The target is a carrier domain-containing protein from Weeksellaceae.

Target sequence: MSVNEFIKNFQSQLENTDTAIEPETAYSKESYWDSLTAMVIKVMIEDEYGVDIEPEQITAFKDINELYSFIVEKKQ

Starting antibody Fv, with heavy (HC) and light (LC) chains each numbered sequentially: VH: QVQLVQSGAEVKKPGSSVKVSCKASGYTFTDYAISWVRQAPGQGLEWIGGIRIYSDRINYNAKFQGRVTITVDKSTTTAYMELSSLRSEDTAVYFCARLIHWRYRYGMDVWGQGTTVTVSS VL: DIQMTQSPSSLSASVGDRVTITCKASQSTVLGTAWYQQKPGKAPKFLIYAASNLESGVPDRFSGSGSGTDFTLTISSLQPEDFATYFCQQRRYRKFTFGQGTKLEIK

Structure prediction before any mutation:
Amino acid sequence: MSVNEFIKNFQSQLENTDTAIEPETAYSKESYWDSLTAMVIKVMIEDEYGVDIEPEQITAFKDINELYSFIVEKKQ
Amino acid sequence: QVQLVQSGAEVKKPGSSVKVSCKASGYTFTDYAISWVRQAPGQGLEWIGGIRIYSDRINYNAKFQGRVTITVDKSTTTAYMELSSLRSEDTAVYFCARLIHWRYRYGMDVWGQGTTVTVSS
Amino acid sequence: DIQMTQSPSSLSASVGDRVTITCKASQSTVLGTAWYQQKPGKAPKFLIYAASNLESGVPDRFSGSGSGTDFTLTISSLQPEDFATYFCQQRRYRKFTFGQGTKLEIK
């Protein structure tokens, strides 16, 4: 499991799948971030990582790194 | 064109195993999951399990855990489902299906033609 | 796991009728349900995703609605080709559950 794989999974859920996503991307500040996108990312995380996380928690993380670190810790 | 082609019908005795193949074409195989679903005569659809091909992650319906094995051959873009210790109630049509997941568009959008497996003594 | 319960199990109707099929999930759903149509001897056909969105090529006489635990599939004016069995489906944690199906028969 890698952050690059996570970024690829995350990008695939955006309307524009070519959107630039990096580990430091503050996704919740971007124009594409809304309640629907948060729910879509929740479902992707459940499906790919088996981690139950609420859309509000996803939205609250600073960036991809924080979200990914939380997922890795929860899988343990 | 996106297509899933399954192996032919099988007649099996109780206690034996069956392995059904599902050849995918017309799309990037590793970008999607493959699910296996069966349908007993006159009955509904029952999900067996599936594989996320990029990551090799496999999930099974608990009902089949221990009797089912899902595998893939990425070089031939073929998925396999093997069901062991067959019983008469395993008589069904077995389908493979591609899982699409783009945002909230979730579903099994392309299905194989089905493989009839008959288990009789 | 989420259980999906469809009503009715079977339904007789005439061409031109409006029909409604319901599906109840045992737990609230995140993105709603999918719906499939299956004709005898054929693989299922994907109709609707996320409760209300039609797949490309699905006639607009089909519609879906619902949220939470309660979902409906409606055919506004039944056509001869619509006689089939209909299934709802939910997923969670990479696991799928289908409703038991609703067989729609010609009266």
């Amino acid at each position: 499991m890698s952050v690059n794989e996570f970024i690829k999974n995350f990008q695939s859920q955006l309307e524009n799948t070519d959107t630039a996503i990096e580990p430091e991307t503050a996704y919740s500040k971007e124009s594409y971030w809304d309640s629907l996108t948060a729910m879509v990312i929740k479902v992707m995380i459940e499906d790919e990582y088996g981690v139950d996380i609420e859309p509000e928690q996803i939205t609250a993380f600073k960036d991809i790194n924080e979200l990914y670190s939380f997922i890795v810790e929860k899988k343990q | 064109q996106v297509q899933l082609v399954q192996s032919g019908a099988e007649v099996k005795k109780p206690g034996s195993s069956v392995k059904v193949s599902c050849k995918a074409s017309g799309y990037t195989f590793t970008d999607y999951a493959i699910s296996w679903v069966r349908q007993a005569p006159g009955q509904g659809l029952e999900w067996i399990g599936g594989i996320r091909i990029y990551s090799d992650r496999i999930n099974y319906n608990a009902k089949f855990q221990g009797r089912v094995t899902i595998t893939v051959d990425k070089s031939t873009t073929t998925a396999y489902m093997e069901l062991s210790s067959l019983r008469s109630e395993d008589t069904a049509v077995y389908f493979c299906a591609r899982l699409i997941h783009w945002r909230y568009r979730y579903g099994m959008d392309v299905w194989g033609q089905g493989t009839t497996v008959t288990v009789s003594s | 796991d989420i259980q999906m319960t469809q009503s009715p199990s079977s339904l007789s109707a005439s061409v031109g009728d409006r029909v409604t099929i319901t599906c109840k999930a045992s737990q609230s759903t995140v993105l709603g349900t999918a719906w499939y149509q299956q004709k005898p001897g054929k693989a299922p056909k994907f109709l609707i995703y996320a409760a209300s969105n039609l797949e490309s090529g699905v006639p607009d006489r089909f519609s879906g609605s619902g949220s939470g635990t309660d979902f409906t599939l409606t055919i506004s004016s039944l056509q001869p080709e619509d006689f089939a069995t209909y299934f709802c489906q939910q997923r969670r944690y990479r696991k799928f559950t289908f409703g038991q199906g609703t067989k729609l028969e010609i009266k």

All structures and outcomes here come from computed predictions, not from measurements.

## Design 1

What does HC His101Leu do to target engagement? The starting design, our first template, has no reliable placement on the target, so this CDR-H3 histidine has no assignable contacts.

Engagement is predicted to weaken. The variant cannot be placed reliably either, leaving the drop unexplained, and the template stays.

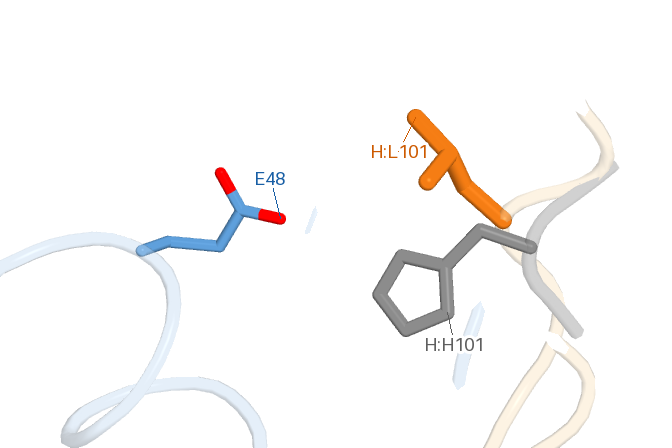
HC His101Leu near target Glu48, with the template overlaid on the variant's pose; close-ups show old side chains in gray, new ones in orange and target residues in blue. In every panel, a dashed line is a polar contact in that particular model; the text follows the consensus of the predictions, so the two can differ.

## Design 2

Does binding go up, down or stay flat with HC Tyr54Arg/Ser55Ile? Neither CDR-H2 residue has a defined partner in the template.

Predicted binding goes down. The pair adds a positive charge and a branched hydrophobic side chain without settling the binding mode, and neither can be blamed alone. Both are dropped.

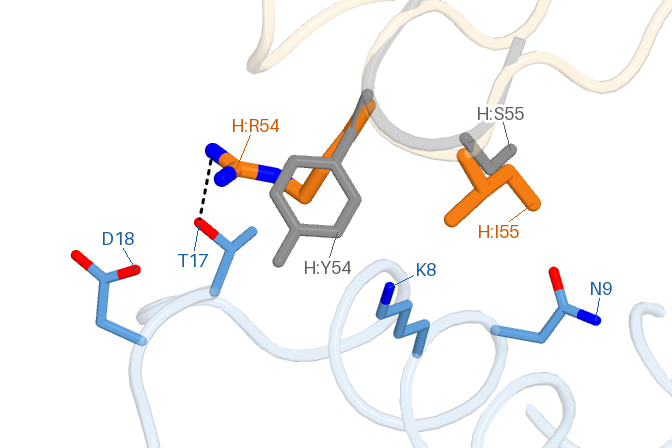
HC Tyr54Arg/Ser55Ile with target Lys8, Asn9, Thr17 and Asp18, the template overlaid on the variant's pose.

## Design 3

How well does the antibody bind after HC Tyr106Asp? The contacts of this CDR-H3 tyrosine are uncertain.

It is expected to bind about as well as before. The aspartate finds no lasting partner on the target, which may be why its charge brings no benefit. The template is unchanged.

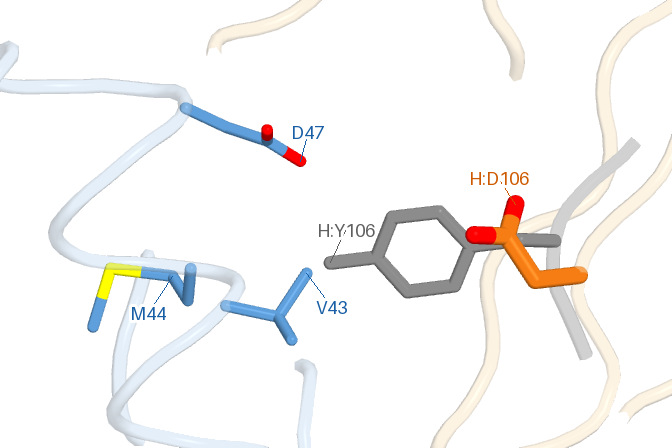
HC Tyr106Asp with target Val43, Met44 and Asp47.

## Design 4

Does HC Arg103Lys/LC Tyr93Val favor or disfavor binding? These residues sit in CDR-H3 and CDR-L3, with no dependable contacts to go on.

The pair is predicted to disfavor binding and is set aside. One substitution preserves a positive charge and the other removes an aromatic ring, but the placement remains too uncertain to suggest a cause.

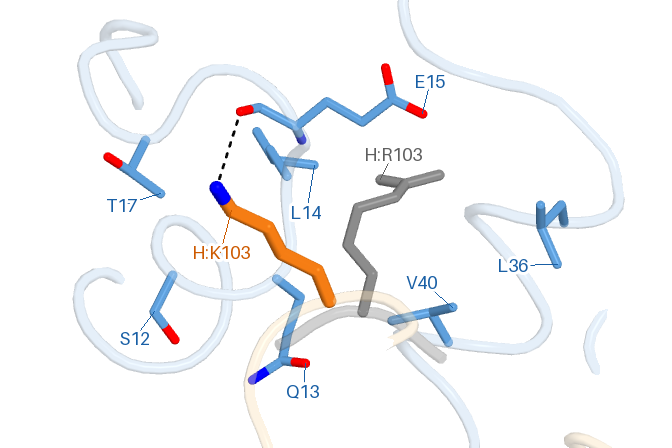
HC Arg103Lys with target Gln13, Glu15, Leu36 and Val40.

## Design 5

What follows for engagement from LC Arg92Gly/Arg94Asn? Both arginines lie in CDR-L3, their partners unresolved.

Weaker engagement is predicted, so the template holds. Removing positive charge could reduce attraction to this acidic target, though there is no trustworthy pose to support that inference.

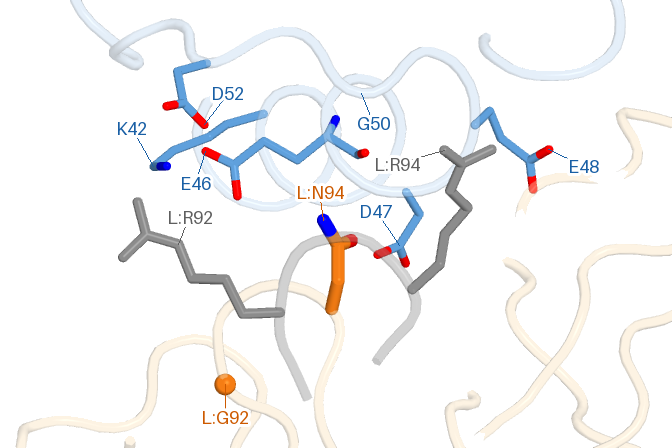
LC Arg92Gly/Arg94Asn with target Lys42, Glu46, Asp47, Glu48 and Asp52.

## Design 6

Up, down or flat: where does LC Tyr93Phe take binding? The CDR-L3 tyrosine has no established contacts.

Up, by a large predicted margin, and this becomes the template. The antibody now adopts a defined pose, in which LC Phe93 hydrogen-bonds through its backbone to target Glu46 and rests against Glu46, Gly50, Val51 and Asp52. Only a hydroxyl has gone, so a plausible reason is that this polar group was costly to accommodate there.

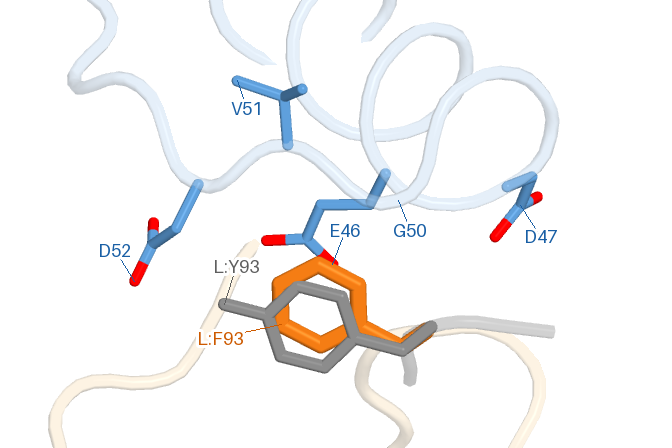
LC Tyr93Phe with target Glu46, Asp47, Gly50, Val51 and Asp52.

## Design 7

After HC Arg52Gln/LC Arg91Met, how well does the antibody bind? In the template, HC Arg52 forms a salt bridge with target Glu48, and LC Arg91 with target Asp47.

Far less well, according to the prediction, and the pair is rejected. The defined pose disappears. Neutral side chains cannot form those salt bridges, which suggests that at least one of them helps anchor the antibody.

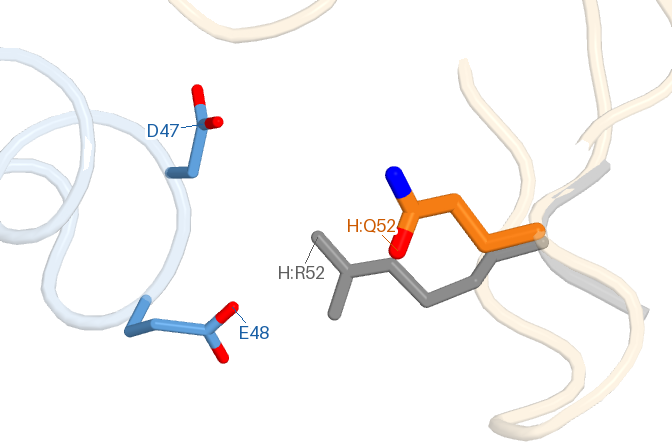
HC Arg52Gln with target Asp47 and Glu48, the variant overlaid on the template's pose.

## Design 8

Is HC Arg57Asn/Trp102Tyr favorable or unfavorable for binding? HC Arg57 in CDR-H2 makes a salt bridge to target Glu48, while HC Trp102 in CDR-H3 has no consistent partner.

It is computed to be favorable, and both substitutions enter the template. Neither new residue holds a persistent contact in this model, so the contacts do not explain the gain. The salt bridge from HC position 57 appears dispensable, perhaps because HC Arg52 also pairs with target Glu48.

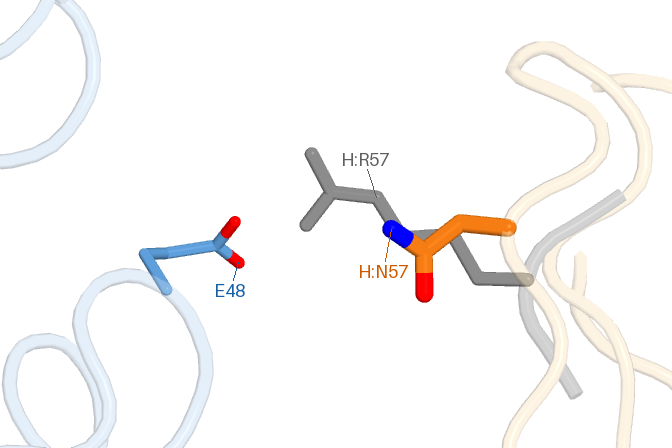
HC Arg57Asn with target Glu48.

## Design 9

How does engagement respond to HC Tyr106Arg? The tyrosine lies against target Val43 and hydrogen-bonds to Asp47.

Modelled engagement is weaker, and the tyrosine stays. The arginine still touches target Val43, forms a salt bridge with Asp47 and hydrogen-bonds to Gln13, while HC residues 101 to 103 gain hydrogen bonds too. These gains do not account for the result. Possibly, stripping water from an arginine beside the hydrophobic valine costs more than they return.

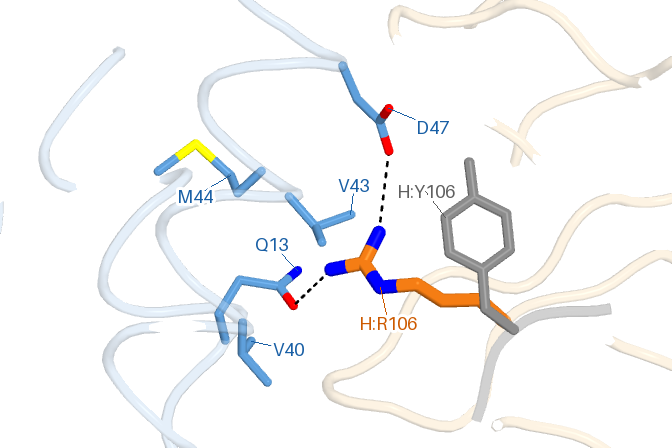
HC Tyr106Arg with target Gln13, Val40, Val43, Met44 and Asp47.

## Design 10

Does HC Arg103Tyr/LC Val30Phe move binding up, down or not at all? HC Arg103 hydrogen-bonds to the backbone of target Gln13 and lies along Gln13, Glu15 and Val40. LC Val30, in CDR-L1, touches target Met39, Lys42 and Val43.

Predicted binding falls steeply, and neither is kept. HC Tyr103 meets target Glu15, Leu36 and Val40 but lacks the bond to Gln13. LC Phe30 retains the valine's contacts and adds target Pro55, while LC Arg92 loses its packing against Glu46. The missing arginine, the added bulk or both could be responsible.

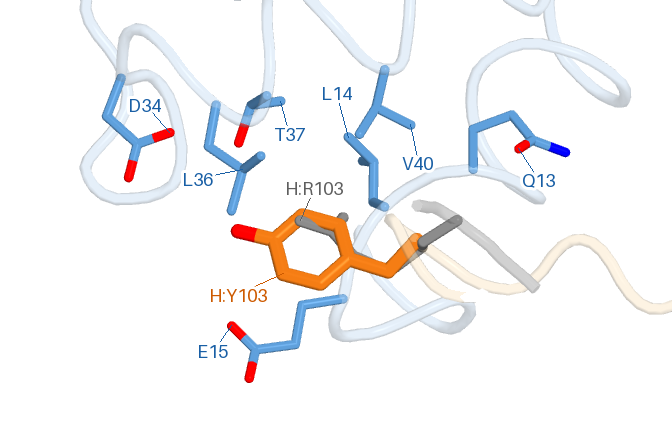
HC Arg103Tyr with target Gln13, Glu15, Leu36, Thr37 and Val40.

## Design 11

How well does the antibody bind with HC Arg52Tyr/LC Phe93His? The arginine pairs with target Glu48, and the phenylalanine covers target Glu46 and Gly50 to Asp52.

It is predicted to bind less well, so the template stands. HC Tyr52 hydrogen-bonds to target Asp47 and touches Glu48 without a salt bridge, and LC His93 has no stable contact. The antibody shifts, pairing HC Asp31 with target Lys8 while LC Val30 leaves Lys42 and Val43. The new contacts probably fail to replace the lost charge pairing and ring packing.

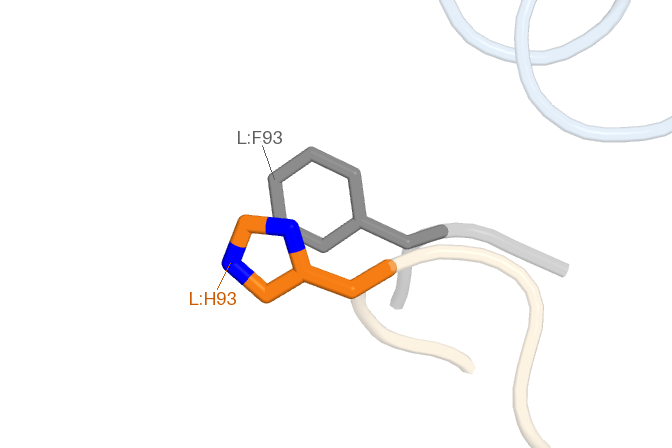
LC Phe93His, with the template overlaid on the variant's pose and no target residue near enough to draw.

## Design 12

Does HC Tyr104Ile/LC Arg94Gly help or hinder binding? HC Tyr104 in CDR-H3 touches target Leu36. LC Arg94 leans on target Asp47 and hydrogen-bonds to it through its own backbone.

The pair is predicted to help and joins the template. HC Ile104 only grazes target Leu36 and Val40, and LC Gly94 keeps the backbone bond. Elsewhere, HC Tyr54 gains packing against target Glu5 and Lys8, and HC Ser55 bonds to Glu48. Some LC packing is lost, but LC Arg92 no longer sits close to the like charge of target Lys42. The benefit may therefore be indirect, and neither substitution can be credited alone.

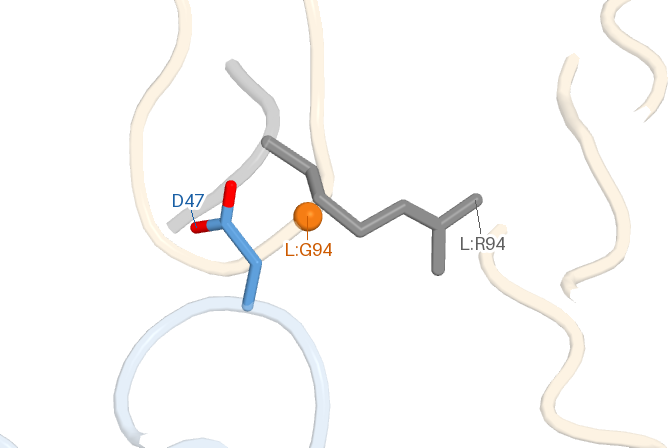
LC Arg94Gly with target Asp47.

## Design 13

What is the consequence of HC His101Ser/LC Arg91Tyr for engagement? The histidine contacts target Gln13, Val43 and Met44, and the arginine forms salt bridges with target Glu46 and Asp47.

Essentially no change is predicted, and the template is retained. HC Ser101 keeps only the backbone hydrogen bond to target Gln13, LC Tyr91 just brushes Val43, and HC Arg52 loses its bridge to Glu48. New packing by HC Arg52 and LC Val30 may compensate, but the contacts explain the even result poorly.

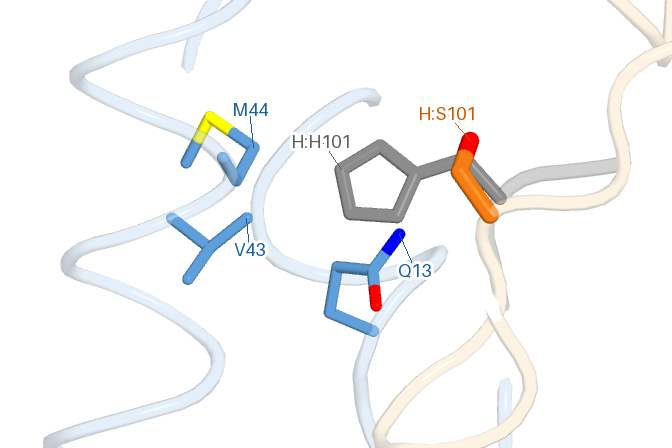
HC His101Ser with target Gln13, Val43 and Met44.

## Design 14

Is binding up, down or flat after HC Ser55Lys? This CDR-H2 serine hydrogen-bonds to target Glu48.

Down, in the prediction, so the serine remains. The lysine forms a salt bridge with target Glu48 and a hydrogen bond to Asn9. However, HC Tyr54 loses its packing against target Glu5 and Lys8, and HC Asn57 loses a bond it now makes to the Glu48 backbone. The longer side chain seems to win its contacts at its neighbors' expense.

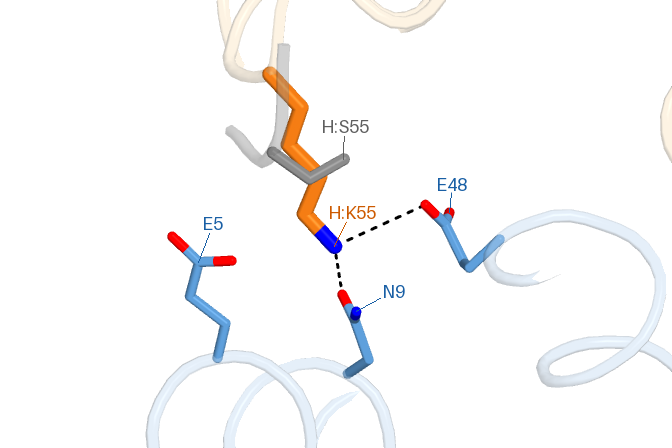
HC Ser55Lys with target Glu5, Asn9 and Glu48.

## Design 15

With HC Arg52Tyr/Arg103Gln, how well does the antibody bind? HC Arg52 forms salt bridges with target Asp47 and Glu48. HC Arg103 hydrogen-bonds to target Gln13 and Thr37 and touches Glu15 and Val40.

It is expected to bind less well, and both arginines stay. HC Tyr52 merely rests against target Glu48. HC Gln103 holds Gln13 and bonds to the Leu14 backbone but gives up Glu15, Thr37 and Val40, while HC His101 loses its packing. Arginine's charge and reach probably matter at one or both positions.

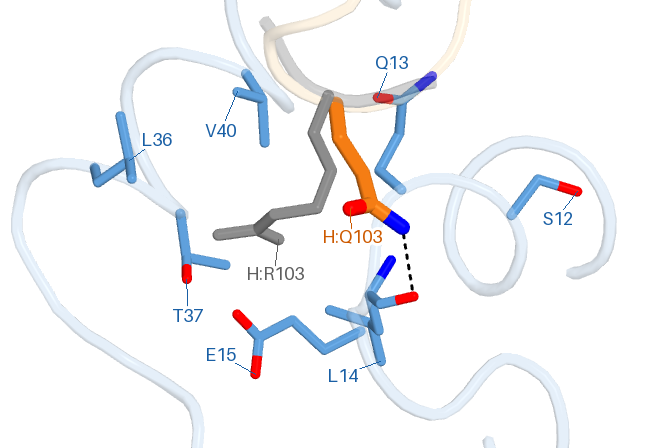
HC Arg103Gln with target Gln13, Leu14, Glu15, Thr37 and Val40.

## Design 16

Does HC Tyr102Leu/LC Phe93Ile favor or disfavor binding? HC Tyr102 now hydrogen-bonds to the backbone of target Leu14 and Glu15. LC Phe93 bonds through its backbone to target Glu46 and Asp47 and lies against Glu46, Gly50 and Asp52.

The pair disfavors predicted binding and is not adopted. HC Leu102 touches target Ser12 but makes none of the tyrosine's bonds, and LC Ile93 keeps only Asp47 and Gly50. Aliphatic side chains seem a poor replacement for one or both rings.

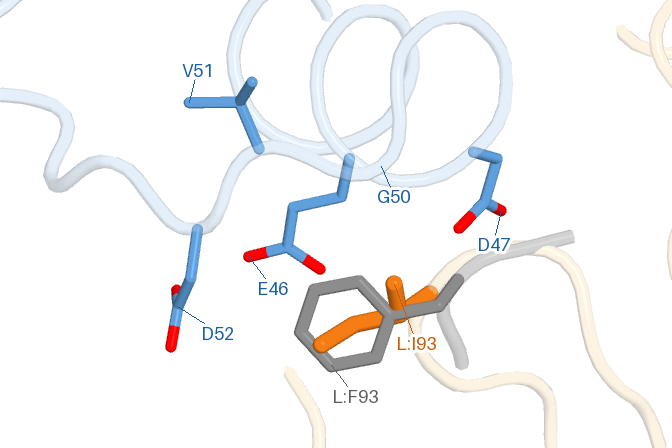
LC Phe93Ile with target Glu46, Asp47, Gly50, Val51 and Asp52.

## What the target wants

The best overall is design 12, predicted to bind far better than the start. It carries HC Arg57Asn/Trp102Tyr/Tyr104Ile and LC Tyr93Phe/Arg94Gly.

Its sequence: VH: QVQLVQSGAEVKKPGSSVKVSCKASGYTFTDYAISWVRQAPGQGLEWIGGIRIYSDNINYNAKFQGRVTITVDKSTTTAYMELSSLRSEDTAVYFCARLIHYRIRYGMDVWGQGTTVTVSS VL: DIQMTQSPSSLSASVGDRVTITCKASQSTVLGTAWYQQKPGKAPKFLIYAASNLESGVPDRFSGSGSGTDFTLTISSLQPEDFATYFCQQRRFGKFTFGQGTKLEIK

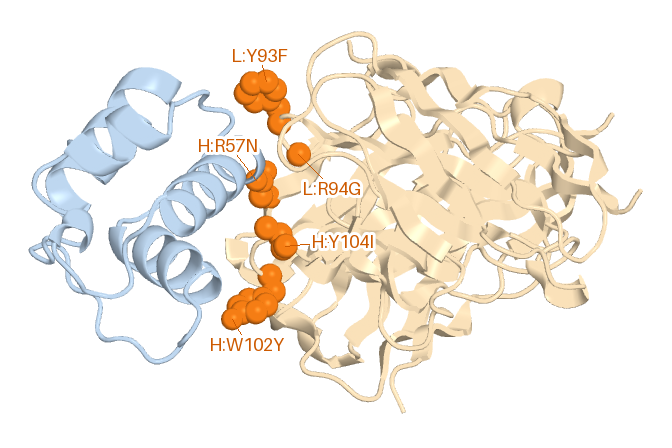
The whole final complex, with the target in pale blue, the binder in pale orange and side chains that differ from the start as orange spheres.

The predictions most clearly favor phenylalanine at LC 93, against target Glu46 and the Gly50 to Asp52 loop. They also favor positive charge facing the target's acidic helix end, Glu46 to Glu48, supplied by HC Arg52, LC Arg91 and LC Arg92, although LC Arg91 is replaceable in one pairing. Small residues at HC 55, HC 57 and LC 94 add hydrogen bonds there.

In CDR-H3, the favored design has a long arginine at HC 103 spanning target Gln13, Glu15, Thr37 and Val40. Tyrosine at HC 102 bonds to the target's loop backbone, and tyrosine at HC 106 combines packing on Val43 with a bond to Asp47.

The predictions argue against tyrosine at LC 93, lysine at HC 55 and arginine at HC 106, the last two despite new salt bridges. Replacing HC Arg52 or Arg103 also looks unfavorable, though that evidence comes only from paired substitutions.